The target is a transcription factor zinc-finger domain-containing protein from Gammaproteobacteria.

Target sequence: MKCPKCKSPDLHPTKMDQGLSAMGCNECEGVFVSLLYYRDWAERFGIAAGTENMPAEEVQVEAAENTHAAMGCPKCSRIMTKYRISSGHDNRLDLCTNCDEAWLDKGEWSLLKSLNLGSKMPAVFTEQWQRQVRKQVTEETRRQRFVDVLGEETVKEADSIRQWLSDSPQRIQILQYLNYE

Starting minibinder sequence: DRDREFRRQLAEIVTGENARQIGALVADYLRTLREHADYPPEERREIRRDAQEFVIEEARAIARAASQ

Predicted structure:
Amino acid sequence: MKCPKCKSPDLHPTKMDQGLSAMGCNECEGVFVSLLYYRDWAERFGIAAGTENMPAEEVQVEAAENTHAAMGCPKCSRIMTKYRISSGHDNRLDLCTNCDEAWLDKGEWSLLKSLNLGSKMPAVFTEQWQRQVRKQVTEETRRQRFVDVLGEETVKEADSIRQWLSDSPQRIQILQYLNYE
Amino acid sequence: DRDREFRRQLAEIVTGENARQIGALVADYLRTLREHADYPPEERREIRRDAQEFVIEEARAIARAASQ
């Protein structure tokens, strides 16, 4: 199997956390993992409560690489599908839907763990997850438009005022007073 | 437009000797577009562009290997 990012290097057997088997590239440090092996591994070691069975490690997010180009599956050569991990990061996982195996760029496994997704990676590959990420990105883009006009501090103050108003049983009367001109 | 340029580039690469392998690439490209038909238009355009680039790169690699 060849590295889908570097093209020339062969992938080699490697182990991820708690003995999760994968195929790794020595050049880019990306990994190719079977979702069948992942599900078996997660059932044995990832089901335990909280983060106690997964190391409570802080992730060095700046080490996570992000590959935008389309990649072929190392096993079947079919174009893999990209799935965005979260709204806060532009990183995407690649899934081969034919082989049911995923490619992670360097640092993306650590990113998943920092987001509490180490035992729930298959959730990323669902339509529900992708719809939620898109919704959050749209909301953040809208907020950023106001930040560009008003400045970050003003928007933060407005957010605080909105929260205070939503918590007030006299919200309507307060709004009437504020519009009084 | 991009689709016309993509087809033109493929036509330059395809020969009788590599037609079957490049046909498999094109089938995979079409499958990829179908799998993303429900995506937002902007994302569909990005996916199409990236898949076209991948297919052209792979088709050229196939053609080089055949001409050795």

All structures and outcomes here are computed: a prediction, not a laboratory assay, decides each answer.

Trial 1. The starting design is the template, meaning the best design so far. Is predicted binding preserved, improved or reduced with proline in place of the binder's Thr32, aspartate in place of Pro40 and phenylalanine in place of Ala51?

Result: Greatly reduced. In the template, Thr32 (helix 2) grazes the target's Ile79, Ala51 (helix 3) grazes its Ala70 and Ile79, and Pro40, in the loop between, rests against its Arg134. The mutant cannot be placed reliably on the target. Proline may disrupt the helix, but no mutation can be singled out, and all are dropped.

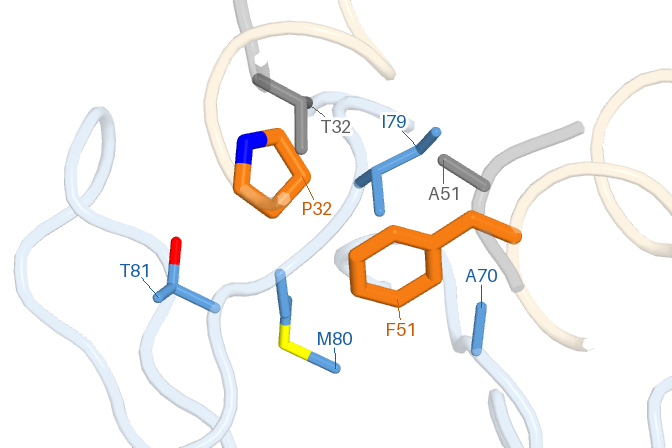
Phenylalanine in place of Ala51 and proline in place of Thr32, with old side chains gray, new ones orange and the target's Ala70, Ile79, Met80 and Thr81 blue. Only one of the repeated predictions is pictured each time, with dashes for its possible hydrogen bonds; a bond that most other predictions lack is treated as absent in the text.

Trial 2. Does lysine in place of the binder's Asp50 weaken or strengthen the modelled grip?

Result: It weakens it sharply. Asp50, on helix 3, lightly touches the target's His68 and Ala70, while the lysine variant has no dependable bound arrangement. A positive charge may be unwelcome beside the histidine. Asp50 stays.

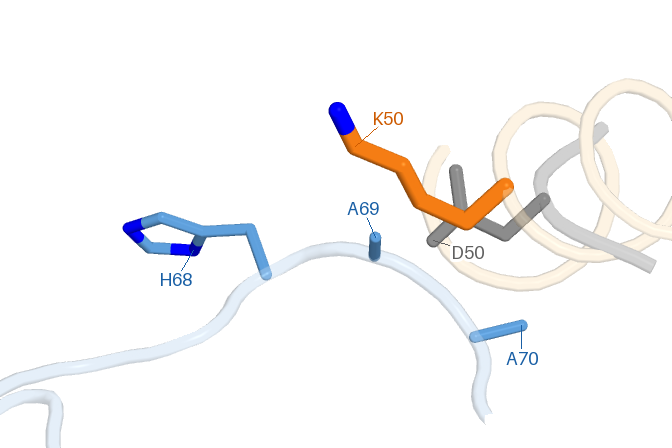
Lysine in place of Asp50, with the target's His68, Ala69 and Ala70.

Trial 3. Suppose methionine goes in place of the binder's Val55. What happens to predicted binding?

Result: It decreases steeply. Val55, on helix 3, only brushes the target's Ile79, and methionine makes no lasting contact. So small a loss does not explain so large a drop. The template keeps valine.

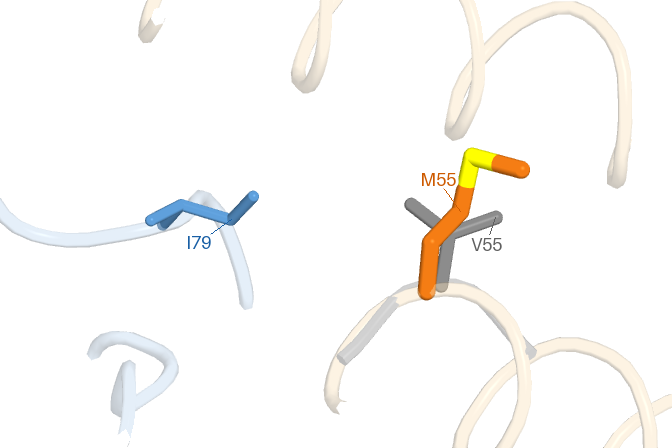
Methionine in place of Val55, with the target's Ile79.

Trial 4. Is predicted binding preserved, improved or reduced with leucine in place of the binder's Ala51?

Result: Preserved. The larger hydrophobic side chain sits against the target's Ile79, which alanine only grazes, and the binder's Asp28 gains a salt bridge to the target's Arg78. These contacts bring no clear benefit, so the template is unchanged.

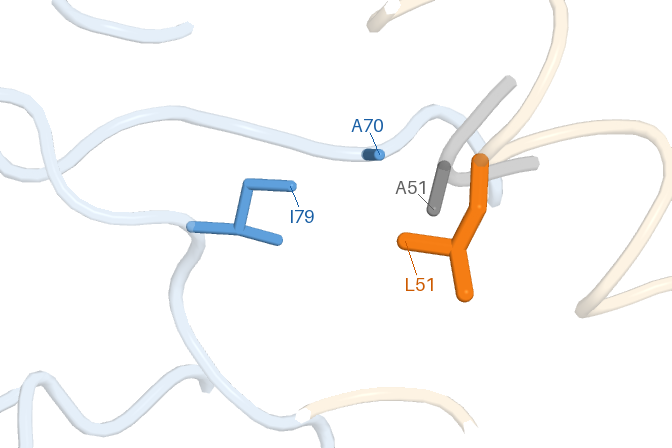
Leucine in place of Ala51, with the target's Ala70 and Ile79.

Trial 5. Does phenylalanine in place of the binder's Glu58 weaken or strengthen the modelled grip?

Result: It weakens it severely. Glu58, on helix 3, forms a salt bridge with the target's Lys7. An uncharged ring cannot do that, and no convincing complex emerges, though this does not show that the bridge is essential. The mutation is discarded.

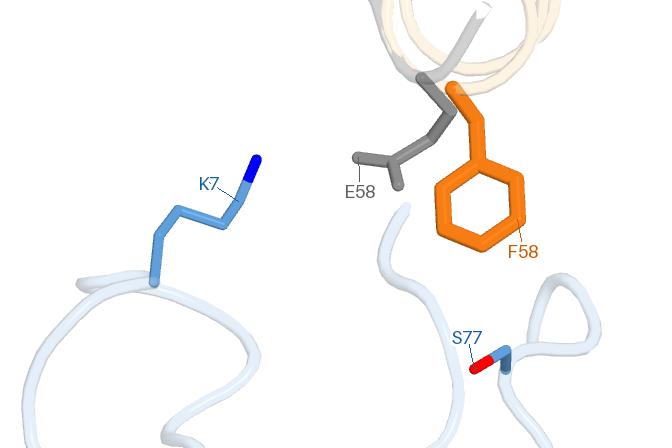
Phenylalanine in place of Glu58, with the target's Lys7 and Ser77.

Trial 6. Suppose the binder receives alanine in place of Thr32, glutamate in place of Asp50 and arginine in place of Glu58. What happens to predicted binding?

Result: It increases. Ala32 settles against the target's Ile79, and the longer Glu50 lies against its His68 and Ala69. Arg58 gives up the Lys7 bridge and just skims the target's Gly72 and Ser77. On helix 2, Asp28 forms a salt bridge with the target's Arg78, Arg31 leans on that same residue, and Glu35 hydrogen-bonds to the target's Thr97. This trial cannot divide the credit, and all three mutations enter the template.

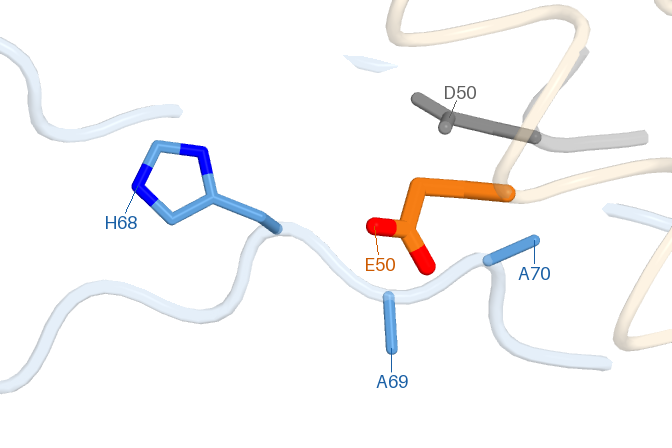
Glutamate in place of Asp50, with the target's His68, Ala69 and Ala70.

Trial 7. Is predicted binding preserved, improved or reduced with aspartate in place of the binder's Glu50?

Result: Reduced. The shorter side chain still meets the target's Ala69 but no longer rests on His68, and the binder's Glu46 loses its hydrogen bond to that histidine. Since the charge is unchanged, this reversal suggests that glutamate's reach contributes to the previous gain. Glu50 stays.

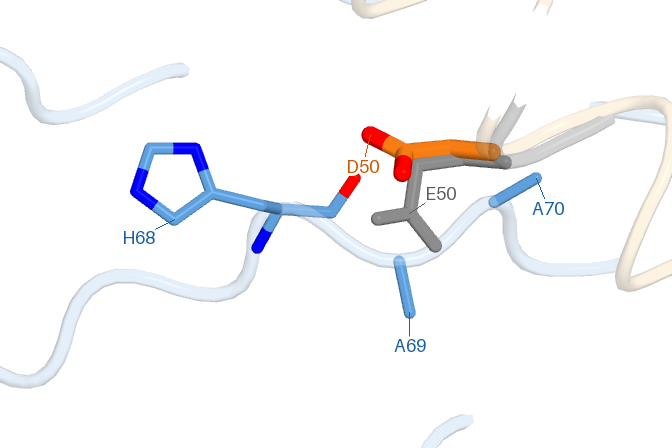
Aspartate in place of Glu50, with the target's His68, Ala69 and Ala70.

Trial 8. Does tyrosine in place of the binder's Arg58 weaken or strengthen the modelled grip?

Result: It weakens it greatly. Arginine makes only glancing contact with the target's Gly72 and Ser77, yet the tyrosine variant finds no reliable placement. The contacts leave this unexplained, and Arg58 remains.

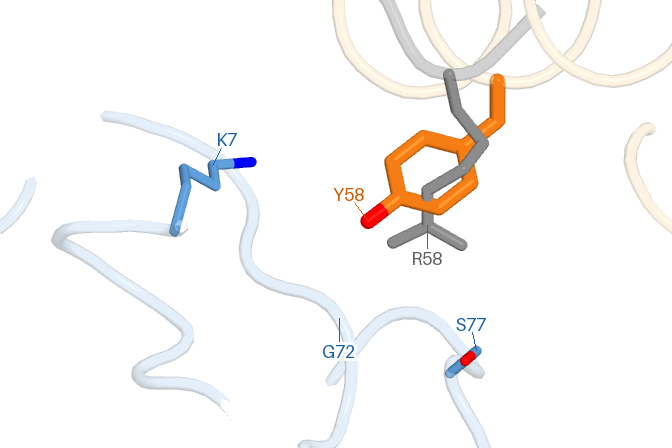
Tyrosine in place of Arg58, with the target's Lys7, Gly72 and Ser77.

Trial 9. Suppose threonine goes in place of the binder's Phe54. What happens to predicted binding?

Result: It decreases sharply. From helix 3, the ring of Phe54 covers the target's Ala70, Met71, Gly72 and Ile79. With threonine the model cannot settle on a complex, probably because a small polar side chain leaves this largely nonpolar patch uncovered. Phe54 is kept.

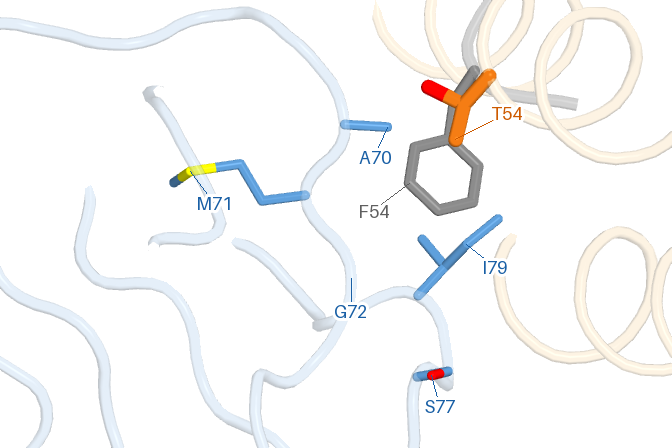
Threonine in place of Phe54, with the target's Ala70, Met71, Gly72 and Ile79.

Trial 10. Is predicted binding preserved, improved or reduced with tyrosine in place of the binder's Glu50?

Result: Reduced. Tyrosine lies against the target's His68 and Ala69 just as glutamate does, so contact alone does not account for the difference. Taken with the lysine and aspartate results, this suggests that the site prefers both length and negative charge. The template keeps glutamate.

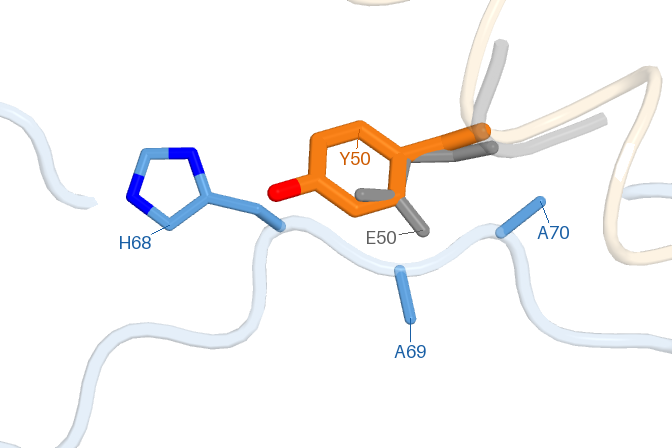
Tyrosine in place of Glu50, with the target's His68, Ala69 and Ala70.

Trial 11. Does glycine in place of the binder's Asp38 weaken or strengthen the modelled grip?

Result: It strengthens it. Asp38, in the loop between helices 2 and 3, sits close to the target's Glu127, which is also negative. Glycine removes that charge, and its backbone hydrogen-bonds to the target's Arg134. Relief of repulsion and the new bond may both help. Gly38 joins the template.

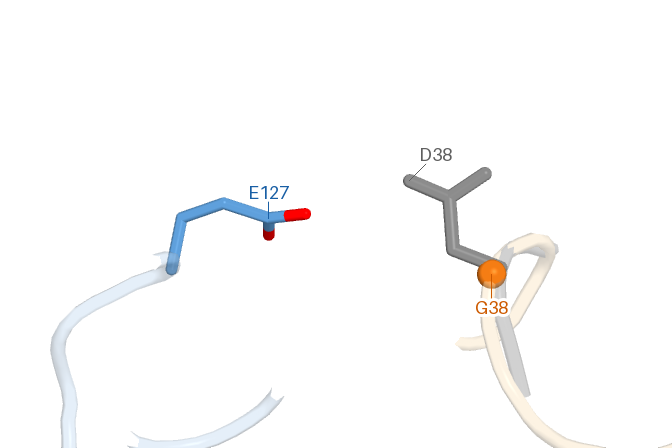
Glycine in place of Asp38, with the target's Glu127.

Trial 12. Suppose phenylalanine goes in place of the binder's Tyr39. What happens to predicted binding?

Result: It decreases. Tyr39, in the same loop, hydrogen-bonds to the backbone of the target's Lys82. Phenylalanine loses this bond and rests against the target's Arg134 instead. The two side chains differ only by a hydroxyl, so that group likely anchors the loop to the target's strand. Tyr39 stays.

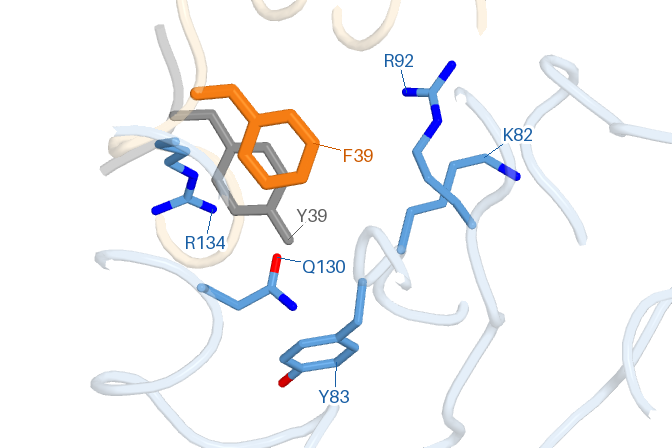
Phenylalanine in place of Tyr39, with the target's Lys82, Tyr83, Arg92 and Arg134.

Trial 13. Is predicted binding preserved, improved or reduced with leucine in place of the binder's Gln21?

Result: Reduced. Neither side chain at this helix 2 position makes sustained contact with the target, so the contacts offer no explanation. The mutation is dropped.

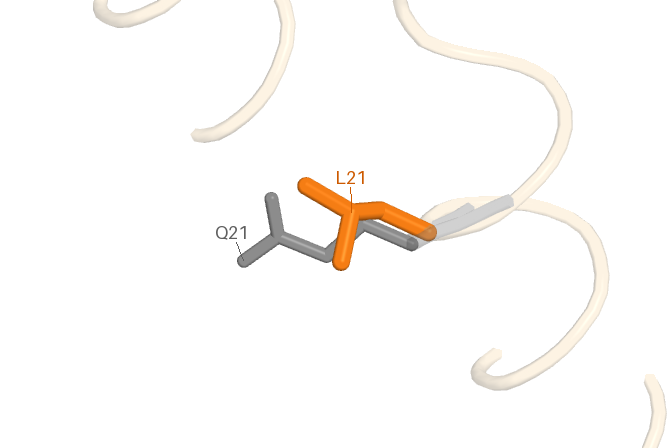
Leucine in place of Gln21, with no target residue near enough to be drawn.

Trial 14. In the current template, does leucine in place of the binder's Ala51 weaken or strengthen the modelled grip?

Result: It strengthens it. Alanine only brushes the target's Ala70, whereas leucine nestles against its Ile79, a good hydrophobic match. The binder's Tyr39 also comes to rest on the target's Arg92. The same mutation makes little difference in trial 4, so its value appears to depend on the mutations adopted since. Leu51 enters the template.

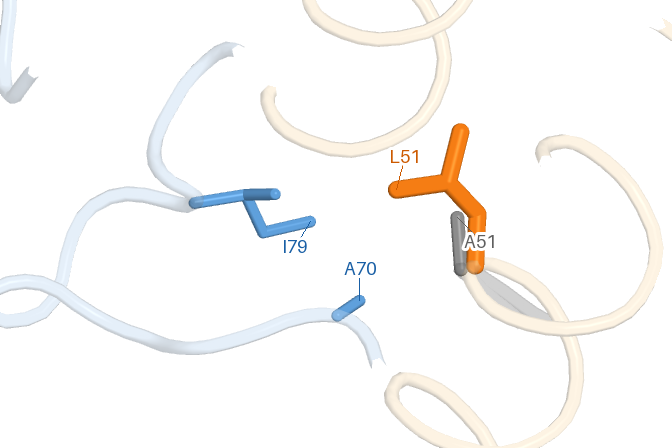
Leucine in place of Ala51, with the target's Ala70 and Ile79.

Trial 15. Suppose the binder receives alanine in place of Arg31, alanine in place of Gly38 and aspartate in place of Glu57. What happens to predicted binding?

Result: It decreases. Despite their like charges, Arg31 lies against the target's Arg78, and it also hydrogen-bonds to the backbone of the target's Ile79. Alanine retains only a faint touch on Arg78. Ala38 keeps the backbone bond to the target's Arg134, but on helix 3 the shorter Asp57 loses the salt bridge that Glu57 makes with the target's Lys7. The binder's His36 and Tyr39 also stop packing against the target's Lys82 and Arg92, respectively. Any of these losses could matter, and none of the mutations is kept.

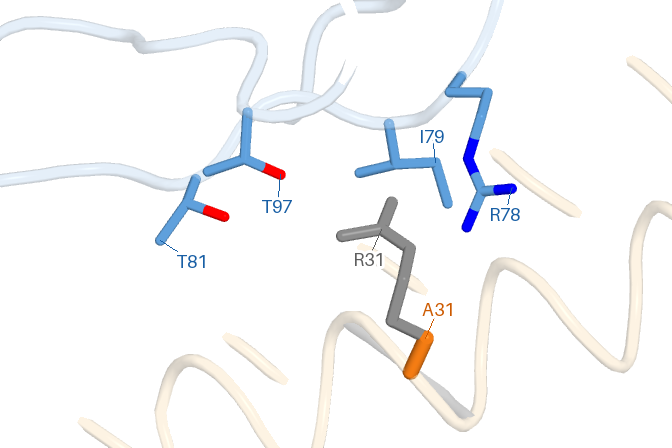
Alanine in place of Arg31, with the target's Arg78, Ile79, Thr81 and Thr97.

Trial 16. In the current template, is predicted binding preserved, improved or reduced with tyrosine in place of the binder's Arg58?

Result: Preserved. Arg58 now hydrogen-bonds to the backbone of the target's Ser77, a residue that tyrosine merely grazes. The contrast with trial 8 may mean that an interface with Gly38 and Leu51 depends less on this position. With no clear gain, Arg58 stays.

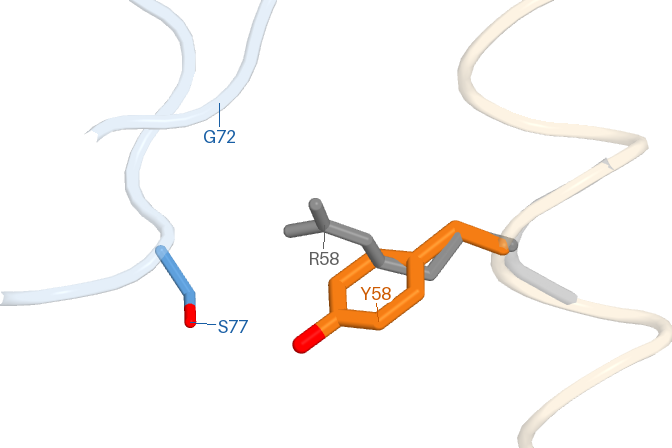
Tyrosine in place of Arg58, with the target's Gly72 and Ser77.

The best design overall comes from trial 14 and carries Ala32, Gly38, Glu50, Leu51 and Arg58. Its interface is modelled with confidence, and it is predicted to bind far better than the starting design.

Final sequence: DRDREFRRQLAEIVTGENARQIGALVADYLRALREHAGYPPEERREIRRELQEFVIERARAIARAASQ

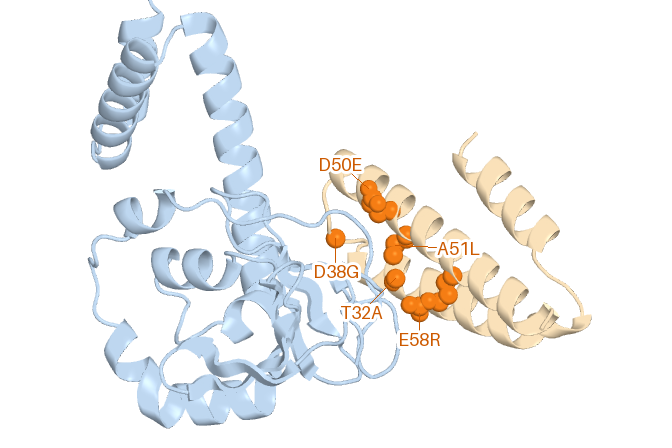
The whole final complex, with the target pale blue, the binder pale orange and the side chains that differ from the start as orange spheres.

The predictions favor a hydrophobic center around the target's Ile79: a large ring at binder position 54, which also covers the target's Ala70 to Gly72, and leucine at 51 once the other mutations are present. Ala32 adds to this packing, though it is never tested alone.

Around that center, they favor a long acidic side chain at 50 beside the target's His68, glycine at 38, and tyrosine at 39 to bond with the target's backbone. The final model also has the binder's Asp28 and Arg31 bonding to the backbone of the target's Ile79. The binder's Glu43 pairs with the target's Arg84 and Arg92, Glu46 with Arg92, and Glu57 with Lys7, although these contacts are not tested individually.

The predictions argue against threonine at 54, lysine, aspartate or tyrosine at 50, aspartate at 38, phenylalanine at 39, methionine at 55 and leucine at 21. Aromatic rings at 58 are at best neutral. As positions 51 and 58 show, a mutation's predicted effect can change with the rest of the binder.